Target, the uncharacterized protein YlxP from Bacillus subtilis: MIGFAECECIIYDAGSLKEKRAVLKRILTRVQNKFNVSISEIGYQDTWQRTSFGIAAVSSSRVQTEKELQRVLAFIDSFPEIERTITRTEWF

Starting nanobody: QVQLVESGGGLVQPGGSLRLSCAASGRTFDDRAMNWVRQPPGKGLEWVSGISKNGGPSVYADSVEGRFTIIRDNDKKMVYLQMTSLKTEDTAVYYCAKDPIITRNDNKPSGSEGQGTQVTVSS

In silico complex, binder last:
């Protein structure tokens, strides 16, 4: 089973694309180190105040894959620099 | 758990204005961004706007930017959507949601407890 989540976030207090990208690089690296998922910025690359993460998880079951995606989303919530707005999910 | 009740919808002509309200009860809602999500007739859920937990940054879908304003009042536990220059394409049921997750075939976003409020823009 493949689960995909597109997670849009507001970014606090970024004054430049450079500041935004430093925040995102740290978040992406920590997610990649902690979870068995693929994650990337997939939208709003040219905007300081927004981002969209694409997150993909694979396992033997939809329940397991859904739990892993939910754990990633909860981990993203621990970062004070960003705040989730809308998450869109698809299942394959 | 927070309960959300939407109101303020109605029938309006193109170019008109409406203000939607979302009243929260139960647990606090000031720990997360709040969002408006809509479902046009016969279509899937579409995110409209979000506002940070502190009322700071607000973000909008391209289709509504410049026409809609999201506002929150954490003391009153209210979220509003001020809509102006309404178009027929804005016809939808509007939901207020805390941390919405939507899937392709959903009729209602997760994180919403209300029935939504109907906005109809018609000549």
């Amino acid at each position: 089973m493949i689960g995909f989540a597109e997670c849009e976030c507001i970014i606090y207090d970024a004054g430049s694309l450079k500041e935004k990208r430093a925040v995102l690089k740290r978040i992406l690296t920590r997610v990649q180190n902690k979870f068995n998922v693929s994650i990337s910025e997939i939208g709003y690359q040219d905007t300081w105040q927004r981002t969209s993460f694409g997150i993909a998880a694979v396992s033997s079951s939809r329940v397991q894959t859904e739990k892993e995606l939910q754990r990633v989303l909860a981990f993203i919530d621990s970062f004070p620099e960003i705040e989730r707005t809308i998450t869109r999910t698809e299942w394959f | 758990q927070v309960q959300l009740v939407e109101s303020g919808g109605g029938l309006v002509q193109p170019g008109g204005s409406l203000r939607l309200s979302c009243a929260a009860s139960g647990r606090t809602f000031d720990d997360r961004a709040m969002n408006w999500v809509r479902q046009p007739p016969g279509k899937g859920l579409e995110w409209v706007s979000g506002i940070s937990k502190n009322g700071g940054p607000s973000v909008y879908a391209d289709s509504v930017e410049g026409r809609f304003t999201i506002i929150r009042d954490n003391d009153k536990k209210m979220v509003y959507l001020q809509m102006t220059s309404l178009k027929t394409e804005d016809t939808a049921v509007y939901y207020c949601a805390k941390d919405p997750i939507i899937t392709r075939n959903d009729n209602k976003p997760s994180g919403s407890e209300g029935q939504g409020t109907q906005v109809t823009v018609s000549s």

The site centred on the target strand from Glu83 to Trp91, flanked by a patch around Ile10, Tyr12 and Arg50 and by the helical residues Arg62 and Asp77. The nanobody's CDR3 lay along that strand, its Pro100 and Ile102 making backbone hydrogen bonds there. CDR2 covered target Ile10 and Tyr12, while CDR1 reached Asp77 and Glu83.

Numbering is sequential along each chain and follows no antibody scheme. All structures, and all verdicts on binding, came from calculation rather than experiment.

## Variant 1: Pro57 to Ile and Thr103 to Asp

Binder Pro57, in CDR2, rested against target Ile10 and Tyr12, and Thr103, in CDR3, hydrogen-bonded to target Thr89. They became Ile and Asp, respectively. The pair outperformed the start in silico and was carried forward.

Ile57 lay against target Ile10 and Gln49, while Asp103 formed a salt bridge with target Arg62 and a hydrogen bond to Trp91. Binder Arg104 also paired with target Glu6, though it now sat against the like-charged Arg88. Either the branched hydrophobe or the new acid could explain the gain, since they arrived together.

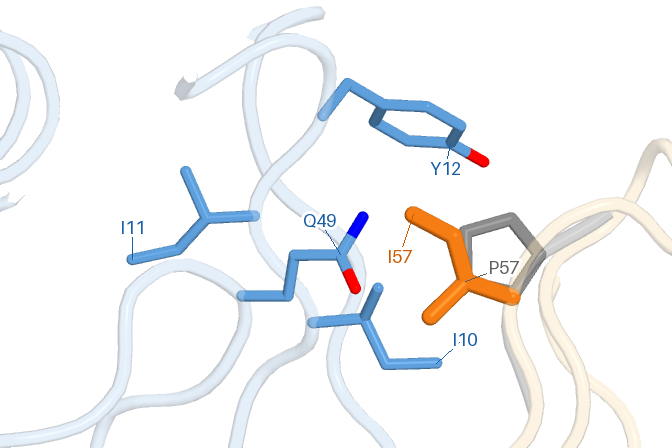
Pro57 to Ile, with the old side chain in gray, the new one in orange, and target Ile10, Ile11, Tyr12 and Gln49 in blue. Throughout, dashed lines are the polar contacts of just the one model drawn; the text follows the consensus of the predictions, so the two can differ.

## Variant 2: Arg32 to Gln

In CDR1, Arg32 formed a salt bridge with target Asp77, close to the positive charge of target Arg84. With Gln in its place, the modelled interaction got weaker, so Arg stayed.

Gln32 only grazed target Glu83. Binder Asp99 gained a salt bridge to target Arg84, and Asp103 lost its bond to target Trp91. The shorter, neutral side chain was probably a poorer match for this acidic spot on the helix.

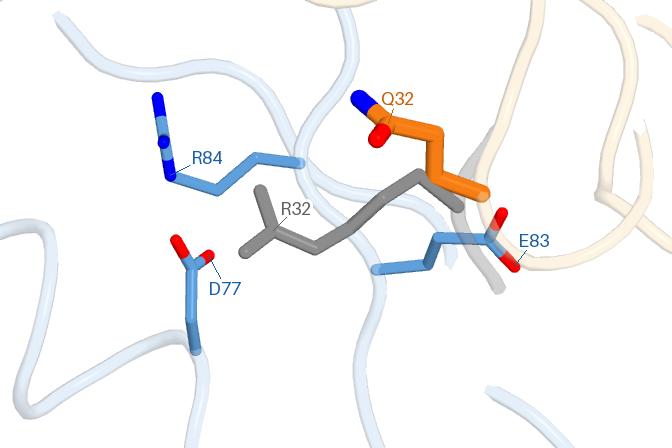
Arg32 to Gln, with target Asp77, Glu83 and Arg84.

## Variant 3: Ile101 to Thr and Asp106 to Tyr

Both mutations fell in CDR3, where Ile101 brushed target Leu73, Thr87 and Thr89, and Asp106 just reached target Arg62. The variant came out behind in the prediction and was dropped.

Thr101 settled against target Thr87, and Tyr106 remained marginal to Arg62. Binder Ile57 lost target Gln49, and Asp103 lost its bond to Trp91. Removing an acid near Arg62 may have cost something, but this variant alone could not separate the mutations.

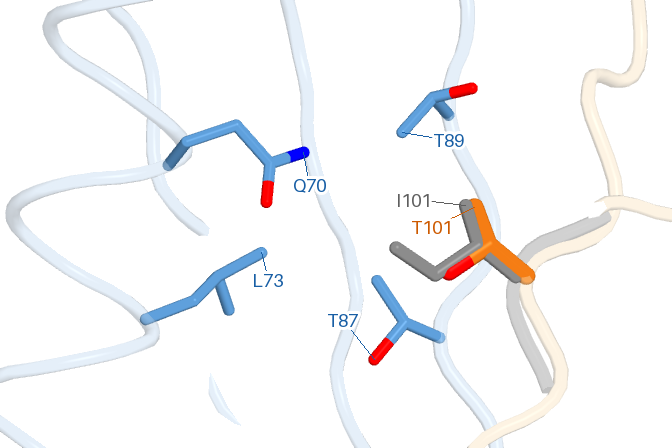
Ile101 to Thr, with target Gln70, Leu73, Thr87 and Thr89.

## Variant 4: Pro100 to Ala

Binder Pro100 sat against target Ile86 and made a backbone hydrogen bond with Thr87. Ala was strongly disfavored by the calculation and was not kept.

The backbone bond survived, but the contact with Ile86 vanished, as did that between binder Ile57 and target Gln49. The proline ring likely both covered a hydrophobic side chain and held CDR3 in shape for pairing with the strand.

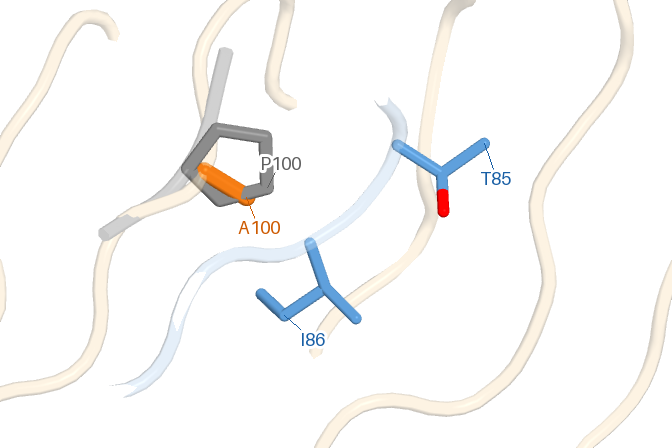
Pro100 to Ala, with target Thr85 and Ile86.

## Variant 5: Ala33 to Pro

Ala33, in CDR1, hydrogen-bonded through its backbone to target Glu83. Proline was predicted to be harmless but no improvement, and Ala remained.

Proline has no amide hydrogen to donate, and it simply leaned against Glu83. Hydrogen bonds from binder Asn35 to target Thr85 and from Asp103 to target Trp91 also went. The added packing may have offset these losses.

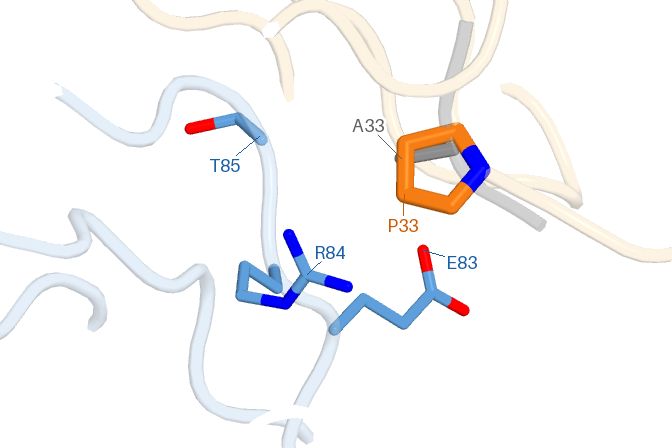
Ala33 to Pro, with target Glu83, Arg84 and Thr85.

## Variant 6: Ile102 to Leu

Binder Ile102 touched target Ile86 while its backbone paired with Thr87 and Thr89. Its isomer Leu underperformed in silico and was set aside.

Leu102 kept those contacts, but neighbouring Asp103 lost target Arg62 and Trp91, and Ile57 lost target Gln49. Beta-branched residues favor an extended backbone, so Ile may have supported this stretch of CDR3 better.

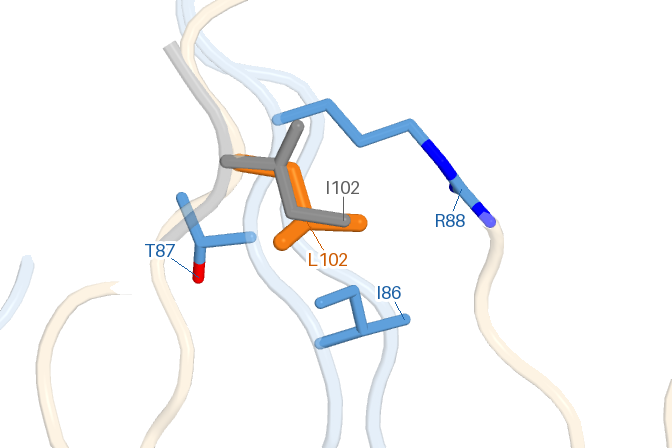
Ile102 to Leu, with target Ile86, Thr87 and Arg88.

## Variant 7: Ser52 to Ile

Ser52, in CDR2, was tucked against target Ile10 and Tyr12. Enlarging it to Ile was predicted to be harmful, and Ser was retained.

Ile52 touched the same residues plus Glu83, and binder Ile101 closed on target Thr89. However, binder Ile57 lost target Gln49, and Asp103 lost its bond to Trp91. Extra bulk beside a carboxylate may have hindered its solvation or nudged the binder out of position.

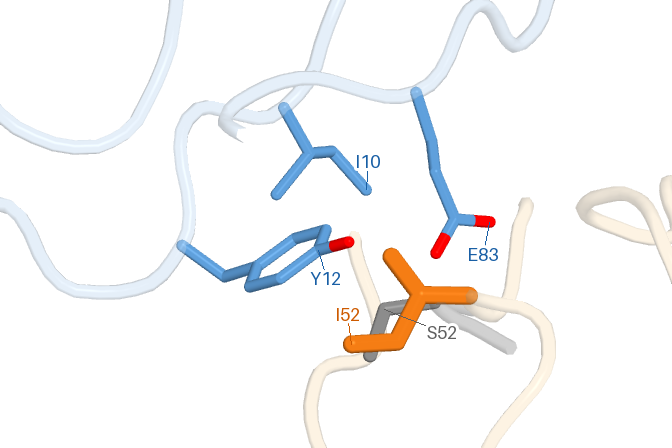
Ser52 to Ile, with target Ile10, Tyr12 and Glu83.

## Variant 8: Pro109 to Leu

Pro109 lay late in CDR3, with no lasting contact to the target. The Leu variant came out ahead in the prediction and became the best design so far.

Leu109 made no stable contact either, although binder Pro100 now also rested on target Thr85. The contacts explain little here, and an indirect effect on loop shape is only a possibility.

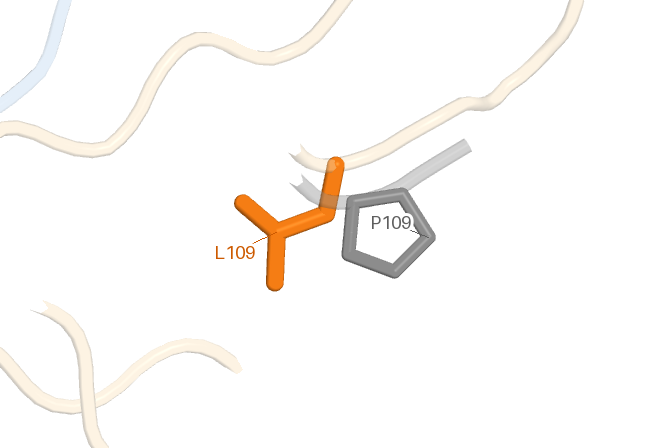
Pro109 to Leu, with no target residue near enough to be drawn.

## Variant 9: Asn105 to Val

Binder Asn105 lay against target Glu90 and Trp91 and hydrogen-bonded to the Trp91 backbone. Val left the modelled interaction about as strong and was not adopted.

Val105 kept only the packing with Trp91, and binder Asp103 lost its bond to that residue. New contacts may have compensated: binder Lys53 and Asn54 engaged target Tyr12, and Arg104 met target Glu90.

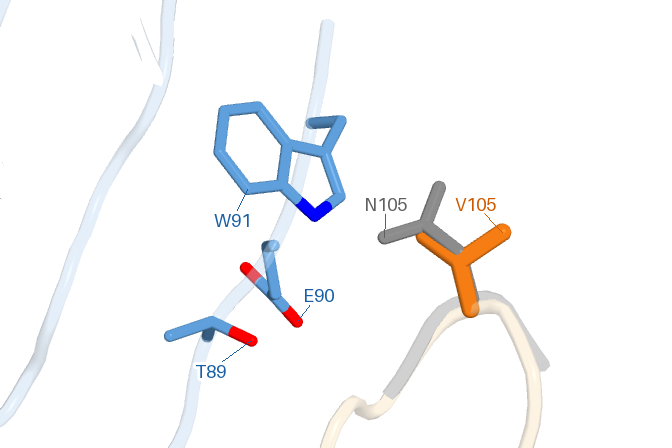
Asn105 to Val, with target Thr89, Glu90 and Trp91.

## Variant 10: Ile57 to Leu

In the best design so far, Ile57 covered target Ile10, Tyr12 and Gln49. Leu came out level in the prediction, so Ile stayed.

Leu57 covered the same patch. Binder Arg104 gained contact with target Thr89 and Glu90, while Ser52 drew away from target Tyr12 and Asn105 from Glu90. This patch seemed to accept either aliphatic shape.

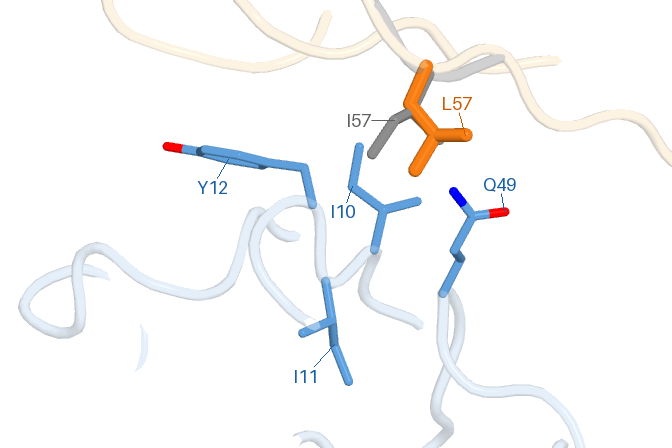
Ile57 to Leu, with target Ile10, Ile11, Tyr12 and Gln49.

## Variant 11: Asp99 to Trp

Asp99, at the base of CDR3, made only glancing contact with target Arg84. The calculation neither favored nor disfavored Trp, and it was not kept.

The indole merely skimmed target Asp77, Arg84 and Thr85. Binder Arg32 lost Asp77 and Asn35 lost its bond to Thr85, while Ala33 and Arg104 gained contact with target Glu83 and Glu90, respectively. Apparently the salt bridge of Arg32 could be traded away, so its loss may not fully explain the Gln32 result.

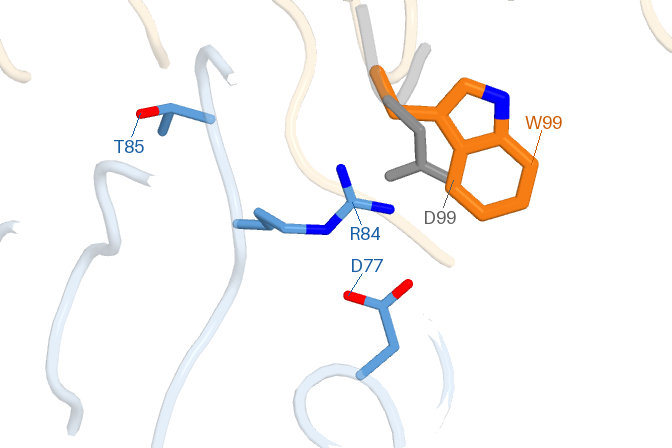
Asp99 to Trp, with target Asp77, Arg84 and Thr85.

## Variant 12: Asn105 to Ser

Binder Asn105, still against target Glu90 and bonded to the Trp91 backbone, was shortened to Ser. This slightly outperformed the best design so far in silico and was carried forward.

Ser105 kept the hydrogen bond but shed the packing, and binder Arg104 moved against Glu90. A small polar residue may have satisfied the backbone while leaving its neighbour more room.

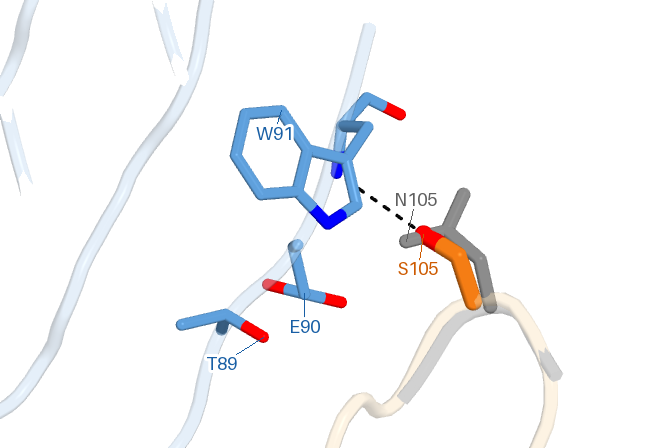
Asn105 to Ser, with target Thr89, Glu90 and Trp91.

## Variant 13: Ile101 to Thr

Binder Ile101, now resting on target Thr87, was mutated on its own. Predicted binding was essentially unchanged, and Ile remained.

Thr101, also beta-branched, held the same contact, though binder Arg32 lost target Asp77 and Ile57 lost Tyr12. This points toward Asp106 to Tyr, or the combination, as the trouble in variant 3, although the background had since changed.

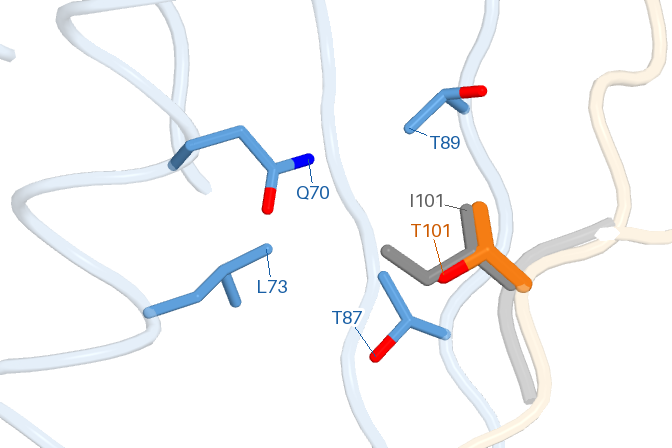
Ile101 to Thr, with target Gln70, Leu73, Thr87 and Thr89.

## Variant 14: Asp103 to Asn

Binder Asp103 had a salt bridge to target Arg62 and a hydrogen bond to Trp91. Its neutral counterpart Asn performed about equally in silico and was not taken up.

Asn103 only brushed target Thr89 and Trp91. Binder Ile101 gained contact with Thr89, while Ile57 lost target Gln49 and Arg104 lost Glu90. The negative charge thus appeared dispensable.

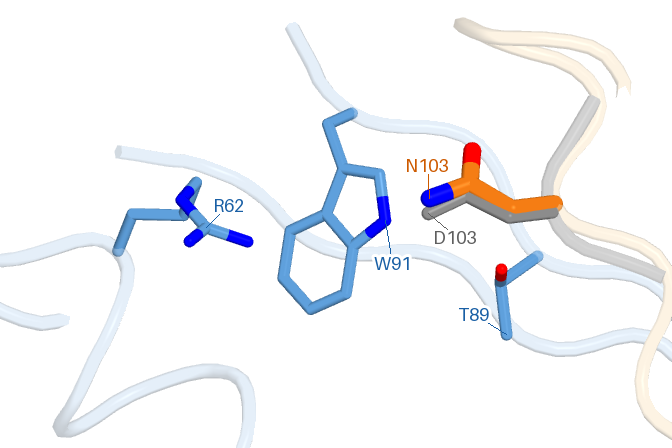
Asp103 to Asn, with target Arg62, Thr89 and Trp91.

## Variant 15: Lys53 to His

Lys53, in CDR2, lay along target Glu83 and bonded to it through its own backbone. His was predicted to be neutral, so Lys stayed.

His53 kept both interactions, added a hydrogen bond to Glu83 and touched target Tyr12, while binder Ile57 lost target Gln49. The backbone bond, available to either residue, may have mattered more than the side chain.

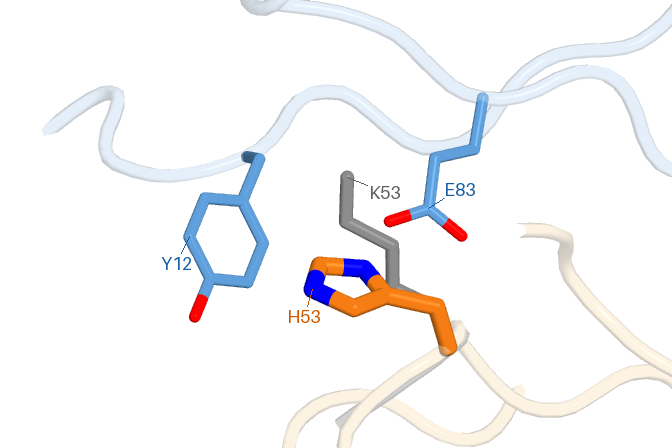
Lys53 to His, with target Tyr12 and Glu83.

## Variant 16: Asp103 to Gln

Binder Asp103, the partner of target Arg62 and Trp91, was next changed to Gln. The modelled interaction weakened, and Asp was retained.

Gln103 made only faint contact with target Arg62, Thr89 and Trp91. Binder Ser105 lost its bond to the Trp91 backbone, and Arg32 came near the like-charged target Arg84. Since neutral Asn had been tolerated, extra length was a likelier cause than lost charge.

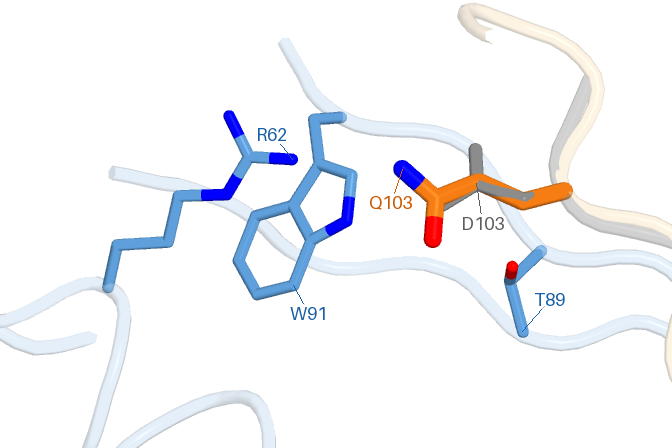
Asp103 to Gln, with target Arg62, Thr89 and Trp91.

## Variant 17: Arg104 to Lys

Binder Arg104 lay against target Glu90 and the like-charged Arg88, its backbone bonded to that of Thr89. Lys finished even in the prediction, and Arg stayed.

Lys104 kept the backbone bond and the Arg88 contact and formed a salt bridge with Glu90, while binder Ile101 gained contact with Thr89. Either long, basic side chain seemed to serve.

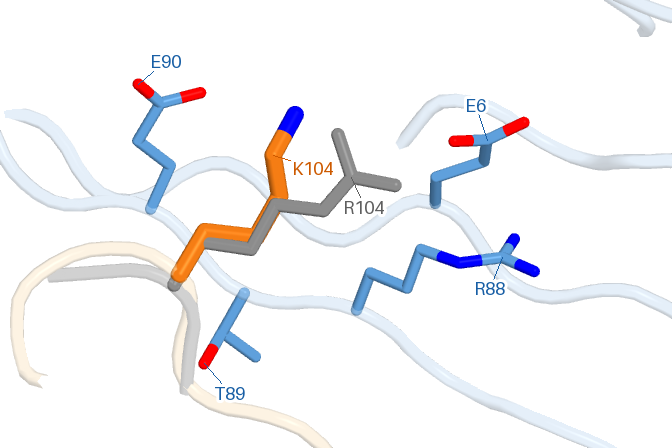
Arg104 to Lys, with target Glu6, Arg88, Thr89 and Glu90.

## The best design and what the target wants

Variant 12 was the best overall and came out far ahead of the start in the prediction, with a confidently modelled interface. It carried Pro57 to Ile, Thr103 to Asp, Asn105 to Ser and Pro109 to Leu.

Final nanobody: QVQLVESGGGLVQPGGSLRLSCAASGRTFDDRAMNWVRQPPGKGLEWVSGISKNGGISVYADSVEGRFTIIRDNDKKMVYLQMTSLKTEDTAVYYCAKDPIIDRSDNKLSGSEGQGTQVTVSS

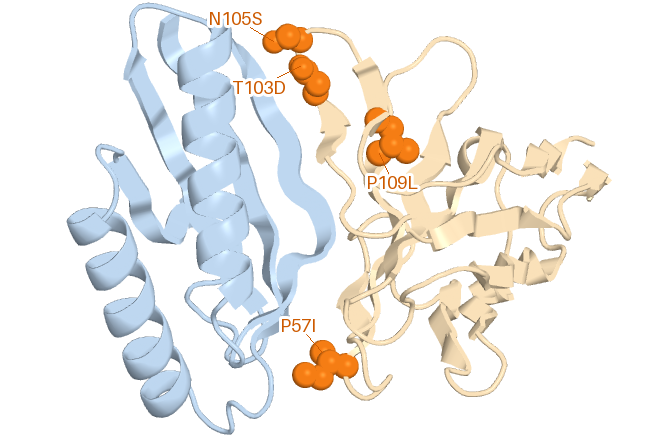
The final complex, with the target in pale blue, the binder in pale orange, and side chains that differ from the start as orange spheres.

The predictions favor a binder whose CDR3 pairs, backbone to backbone, with target Thr87 and Thr89, with a rigid Pro100 and a beta-branched Ile102 covering target Ile86. Further along the binder, they favor a short Asp or Asn at 103, accept Arg or Lys at 104, and slightly prefer Ser at 105 against the backbone of target Trp91. Leu is preferred to Pro at 109, for reasons the contacts leave open.

Around that core, the calculations favor binder Arg32 near target Asp77, a small residue at 52, and Ile or Leu at 57 over target Ile10 and Tyr12. Binder Asn35, Trp47, Asn54, Val59 and Tyr60 also contacted the target but were never varied, while positions 33, 53, 99 and 101 tolerated the single mutations tried.

The change to avoid most is Pro100 to Ala. Gln at 32 or 103, Ile at 52, Leu at 102 and possibly Tyr at 106 are also expected to weaken binding.